The target, a DUF5615 domain-containing protein from Actinomycetota: MRLLLDEMIGAVVAEQLRKRGHDVVAVQDRGQAHLRGADDCVVLSHAHDERRAVVSDNVPDFFRCHQRRIEAGLSHHGLLFFTNDTFPRHRHDLFVGQVIAALERALQASPQDDGSGWVRWLT

The starting design, a 66-residue minibinder: DLFQRLFAAARKKLRRMDNSDPPRVLRQMIEFTERFLRANGVHDPEEIQLHKQLVVSLVRSFIEDN

Computed backbone of the complex, before any changes:
């Protein structure tokens, strides 16, 4: 499974997961500057083109993008959601480590995606 | 903010439920979602349905992980 981390997830998370052998990029990476400030539906479309699942806590906005794609006969390579109570942002000293651990568990448990347009949650 | 509170409340309710009957858990969580939204002033059927679908996906992920 290949990931694209949404803008509010820092580039350090992607860097650490890459060091652990995972194919992960972030909107905040230097090579992804064209996605900074982009509409969520643009982000999801770019992730689809690169066969990446999007990781985000901007849940309703990305889910509306998902619905529009399905209604248009399109798909995507996955949405992986979390919430503030999963990884509280006010604890940013812990946030990065918690997100890395949860994403590594999800990466290890999931087979390579076939573009089915799945929606899952980090629980 | 309201929707983050919905998802947090849904996760809390799920942790306290017996998940041995997934169809029952799904029905109860769908009903919970509608009651929560209506109690907080959300009456648009499209918004309610969207969040029911989101909670269904949350329940499925929770059951698969636990």

The site ran from the target's hydrophobic V59, P60, F63 and W121 out to polar edges, with R64 and Q67 on one side and T83, N84 and D85 on another. The binder covered it with its first and third helices. All structures and binding effects described here were computed, and none was measured.

The first variant changed the binder's Q to N at position 4, in helix 1, where glutamine hydrogen-bonded to the backbone of target D57 and N84 and lay against T83. Predicted binding stayed about the same, so the start remained the current lead. The shorter amide only grazed target T83 and N84, suggesting those bonds were dispensable here.

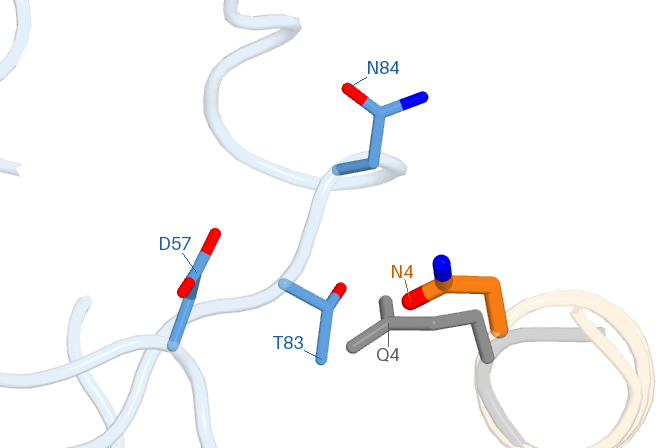
Q to N at position 4 near target D57, T83 and N84, with the old side chain gray, the new one orange and target residues blue. Dashes in these pictures mark polar contacts in a single prediction; a bond that most other predictions lack is treated as absent in the text.

Binder F3 rested on target P60. The variant with F to L at position 3 lost modelled strength against the current lead. It could not be placed reliably, leaving the cause unclear.

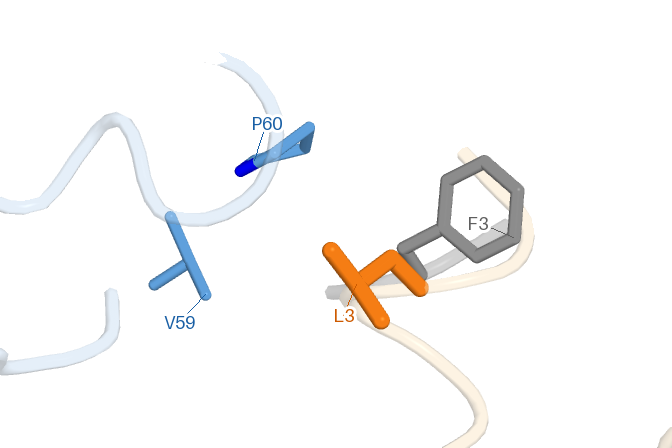
F to L at position 3, beside target V59 and P60.

In helix 3, binder L54 touched target V59, F63, F81 and W121. With L to I at position 54, predicted engagement was far better, and this became the current lead. Isoleucine traded target F81 for P60 and kept the rest, so branching nearer the backbone probably fitted this hydrophobic patch more closely.

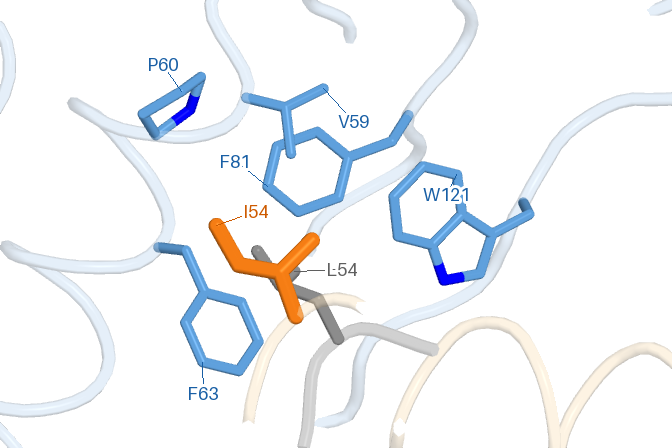
L to I at position 54, among target V59, P60, F63, F81 and W121.

Binder S57 hydrogen-bonded to target W121. For S to R at position 57, the calculation gave severely impaired binding. No dependable pose emerged; a long, charged side chain may not have fitted beside the target's aromatic rings.

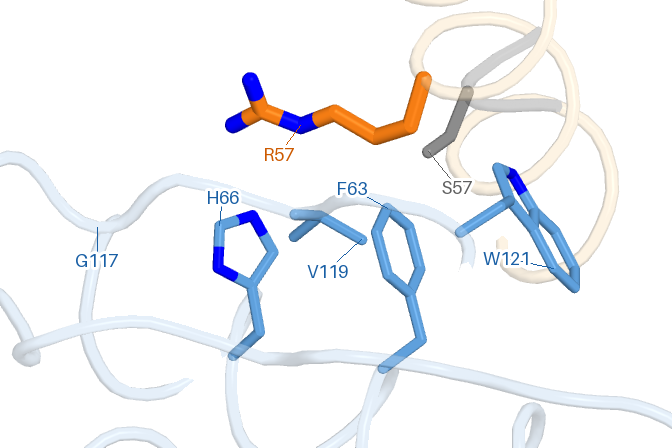
S to R at position 57, with target F63, H66, V119 and W121.

Next, Q to N at position 4 was paired with L to W at position 50. The glutamine bonded to target N84's backbone, and the leucine lay against target F63 and R64. Binding was predicted to weaken greatly. Asparagine only brushed target N84, while tryptophan kept target R64, swapped F63 for P60 and hydrogen-bonded to Q67. Binder E47 lost its salt bridge to target R64. The bulky ring may have disturbed this edge, though its effect was not isolated.

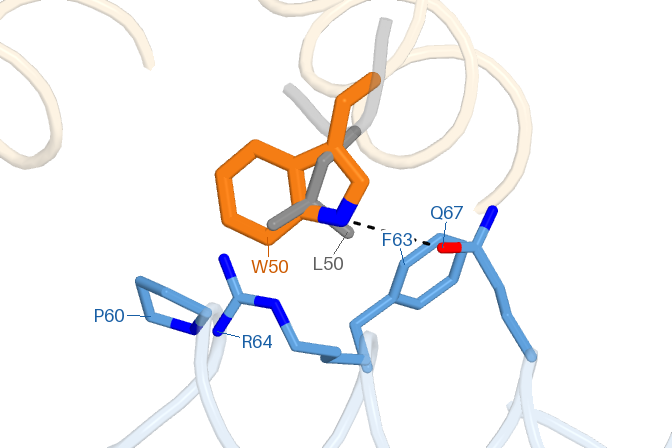
L to W at position 50, near target P60, F63, R64 and Q67.

The same leucine, against target F63 and R64, was then changed alone, L to Y at position 50. This variant lost a great deal of predicted strength. Its placement was uncertain, but the result suggested little room for a large ring.

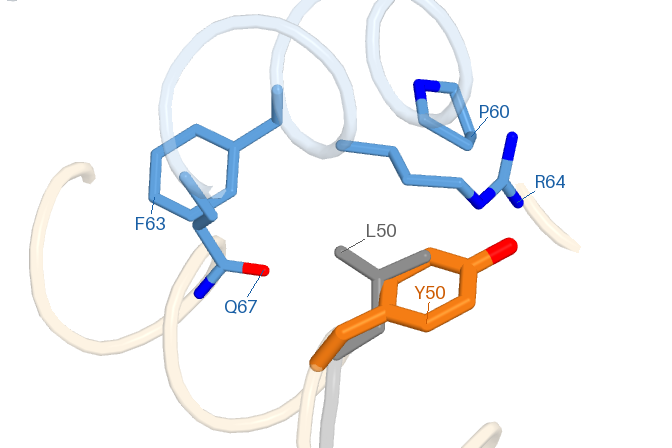
L to Y at position 50, overlaid on the earlier design's pose by target P60, F63, R64 and Q67.

Binder Q53 touched target F63 and hydrogen-bonded to Q67. With Q to N at position 53, modelled engagement improved, and the mutation was carried forward. Both contacts survived, and binder S57 now reached target F63, perhaps because the shorter side chain let the helix settle closer.

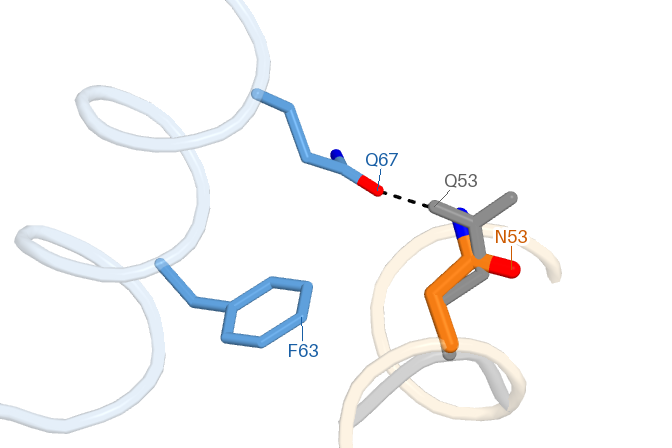
Q to N at position 53, beside target F63 and Q67.

In the current lead, binder S61 scarcely reached target W121. For S to Q at position 61, computed binding improved, giving a new lead. Glutamine lay along target R120 and W121 and hydrogen-bonded to the latter's backbone. Binder E64 gained a salt bridge to target R120, and binder S57 leaned on target W121. The longer reach probably secured the helix against this strand.

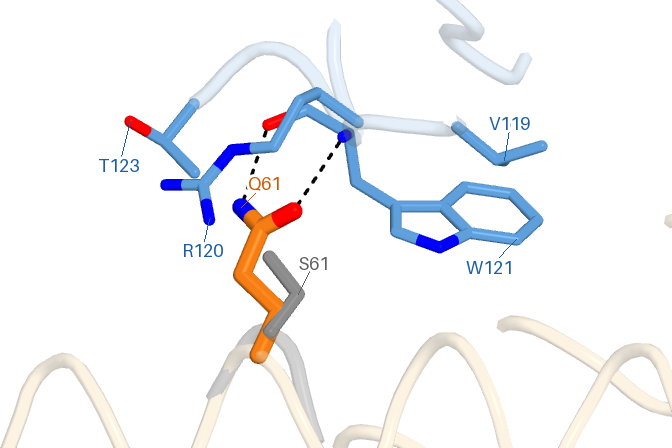
S to Q at position 61, with target V119, R120, W121 and T123.

N to D at position 53 put a charge where asparagine met target F63 and Q67. Predicted binding stayed about level, and the lead was unchanged. Aspartate kept both the packing and the hydrogen bond, so the charge seemed tolerable.

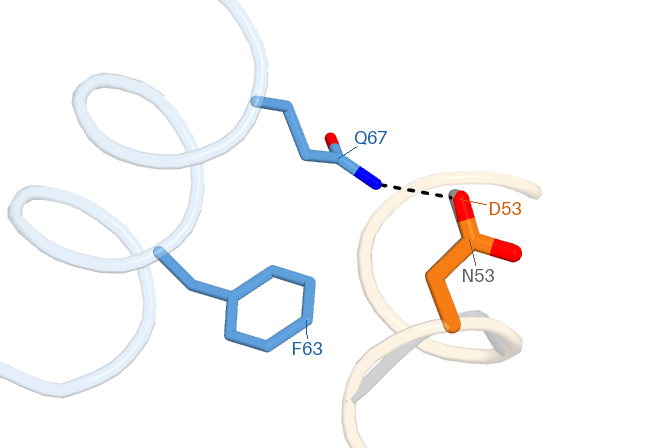
N to D at position 53, beside target F63 and Q67.

Another variant combined F to L at position 7 with S to I at position 57. The phenylalanine touched target T83 and W121; the serine touched target F63 and bonded to W121. The modelled interaction lost strength. Leucine kept its predecessor's partners, whereas isoleucine met target F63 and V119 and left W121. Losing the hydroxyl's hydrogen bond was a plausible cost, though either mutation could have contributed.

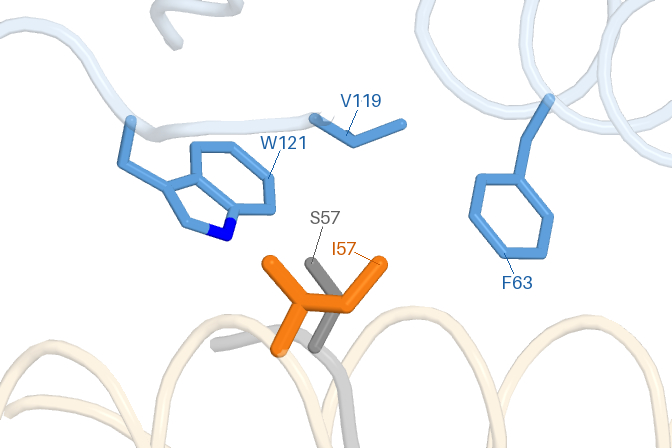
S to I at position 57, among target F63, V119 and W121.

Binder N53 contacted target F63 and Q67, and binder L58 rested on target W121. With N to S at position 53 and L to P at position 58, predicted engagement was far worse. Serine lost the bond to target Q67, and binder S57 lost its packing. Proline still touched target W121 but, lacking a backbone amide hydrogen, may have distorted helix 3. The two effects were not separated.

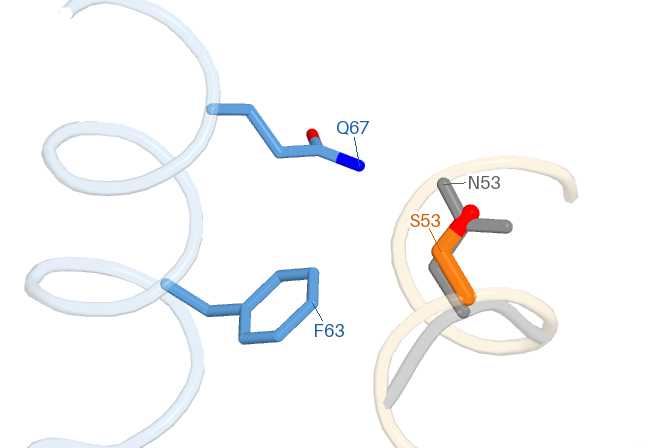
N to S at position 53, beside target F63 and Q67.

F to D at position 7 came with I to V at position 54. The phenylalanine met target T83 and W121, and the isoleucine target V59, P60, F63 and W121. Computed binding was badly impaired. With no trustworthy pose, I could only suspect the charge near hydrophobic surface, the smaller central side chain, or both.

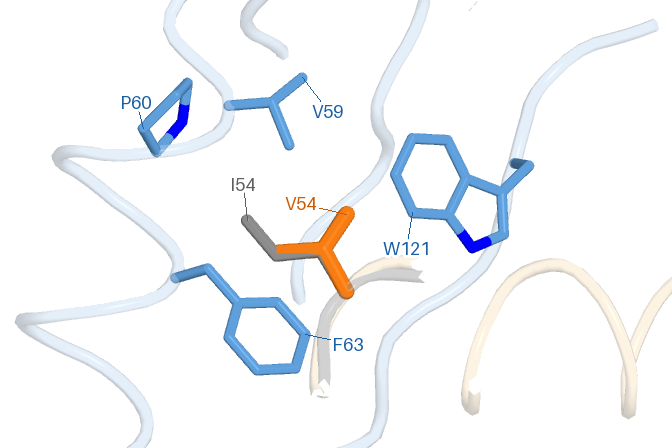
I to V at position 54, overlaid on the earlier design's pose by target V59, P60, F63 and W121.

N to G at position 53 removed the side chain that met target F63 and Q67. Binding was predicted to stay about the same, and asparagine was retained. Glycine hardly reached either residue, implying that the hydrogen bond here mattered little.

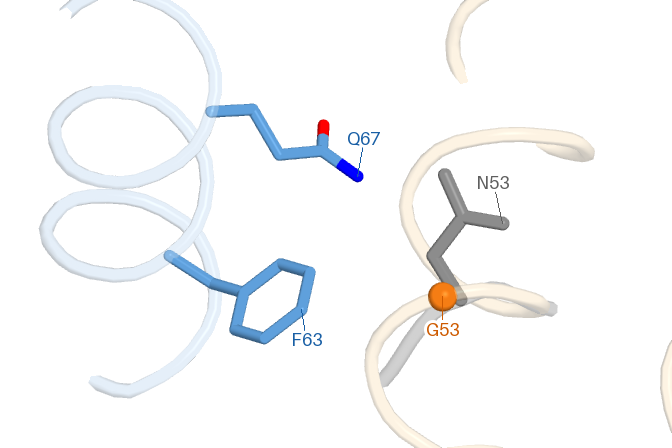
N to G at position 53, beside target F63 and Q67.

Binder S57 lay against target F63 and W121, bonding to the latter. The variant with S to T at position 57 roughly kept the current lead's predicted strength without replacing it. Threonine touched target F63 and V119 and still bonded to W121, so its hydroxyl probably stood in for serine's.

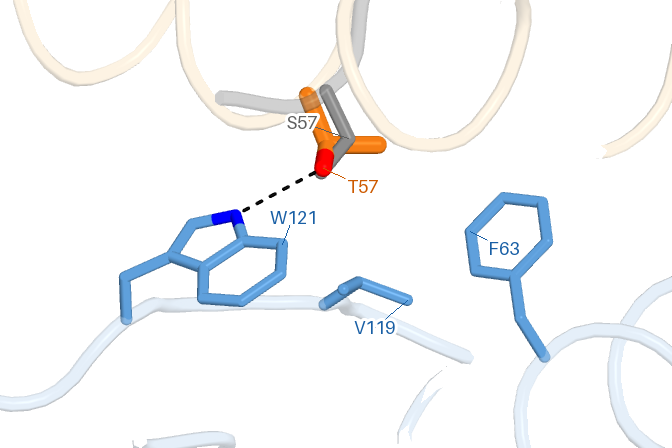
S to T at position 57, among target F63, V119 and W121.

Binder D1 had no lasting target contact, while binder F7 touched target T83 and W121. With D to S at position 1 and F to I at position 7, modelled engagement was better, and both were carried forward. Serine remained free of steady contact, and isoleucine kept only target T83. Binder Q4 gained packing against target T83 and N84, and binder R11 a hydrogen bond to target T83. Helix 1 may have reseated, though neither mutation could be credited alone.

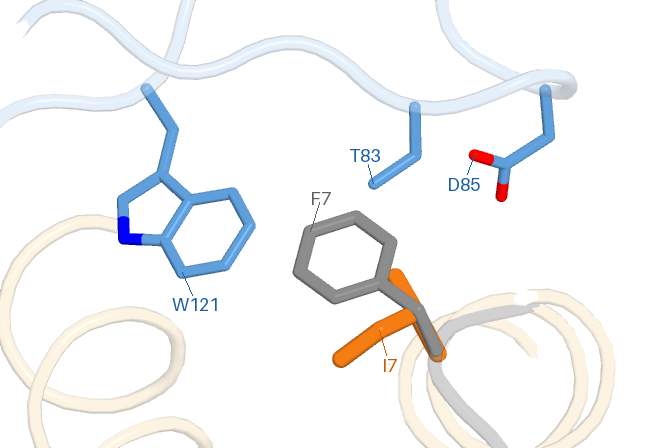
F to I at position 7, near target T83, D85 and W121.

Binder F3 now covered target V59 and P60. For F to I at position 3, computed binding was essentially unaltered, and the lead stood. Isoleucine held both contacts, suggesting that a ring was unnecessary in this background.

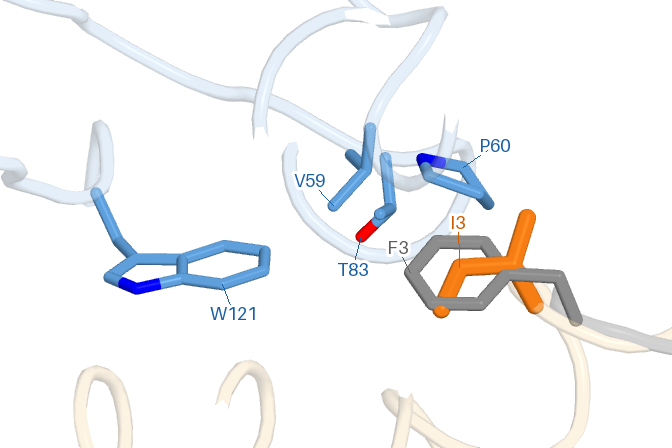
F to I at position 3, with target V59, P60, T83 and W121.

A to V at position 8 enlarged a residue that only skimmed target D85. Predicted binding hardly moved, so alanine stayed. Valine packed against target D85 while binder R11 ceased to, possibly an even exchange.

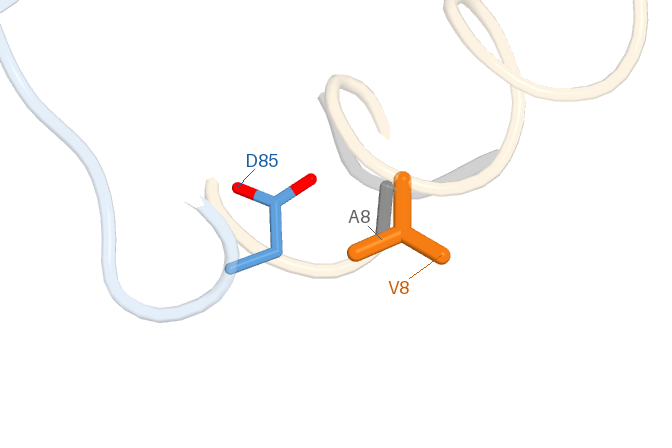
A to V at position 8, beside target D85.

Binder L50 touched target F63 and R64, and binder L58 target W121. The variant with L to V at position 50 and L to P at position 58 fell far below the current lead in modelled strength. It had no reliable placement. Proline may have disrupted the helix, and valine may have offered too little reach.

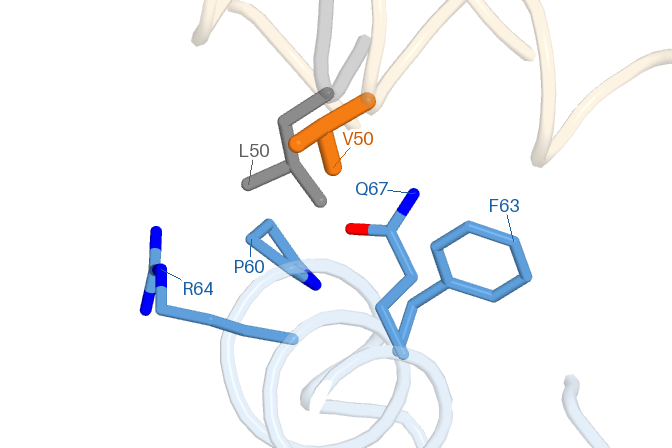
L to V at position 50, near target P60, F63, R64 and Q67.

Binder N53 met target F63 and Q67, whereas binder R60 had no persistent target partner. With N to D at position 53 and R to K at position 60, predicted engagement about matched the current lead's, and neither was kept. Aspartate preserved the contacts and lysine made no steady ones, which likely explained the tie, although binder R11 gained a hydrogen bond to target T86.

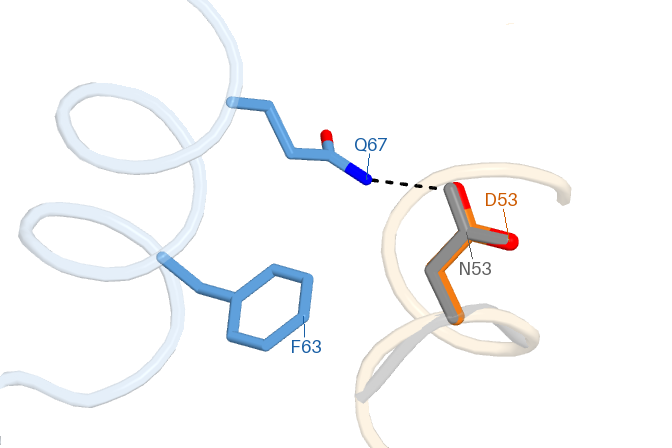
N to D at position 53, with target F63 and Q67.

The best design overall carried S1, I7, N53, I54 and Q61, and was predicted to bind far better than the start, with a confidently modelled interface.

Its sequence: SLFQRLIAAARKKLRRMDNSDPPRVLRQMIEFTERFLRANGVHDPEEIQLHKNIVVSLVRQFIEDN

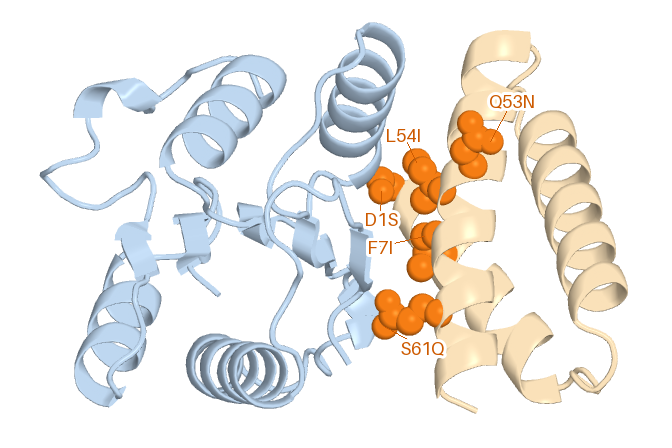
The final complex, with the target pale blue, the binder pale orange and side chains that differ from the start as orange spheres.

The predictions favored a compact aliphatic center on helix 3: isoleucine at binder position 54 against target V59, P60, F63 and W121, flanked by leucines at 50 and 58. They also favored a small hydroxyl at binder position 57 for target W121, glutamine at 61 to reach that residue's backbone, and something shorter than glutamine at 53. Acidic binder residues 47, 64 and 65 paired with target R64 and R120, though they were never varied.

On helix 1, the predictions accepted phenylalanine or isoleucine at position 3 and favored isoleucine at 7, tested only alongside serine at 1, while binder Q4 and R11 met the polar edge from target T83 to D85. They argued against leucine at binder position 3, large aromatics at 50 and arginine at 57 and, from paired mutations only, against aspartate at 7 and proline at 58.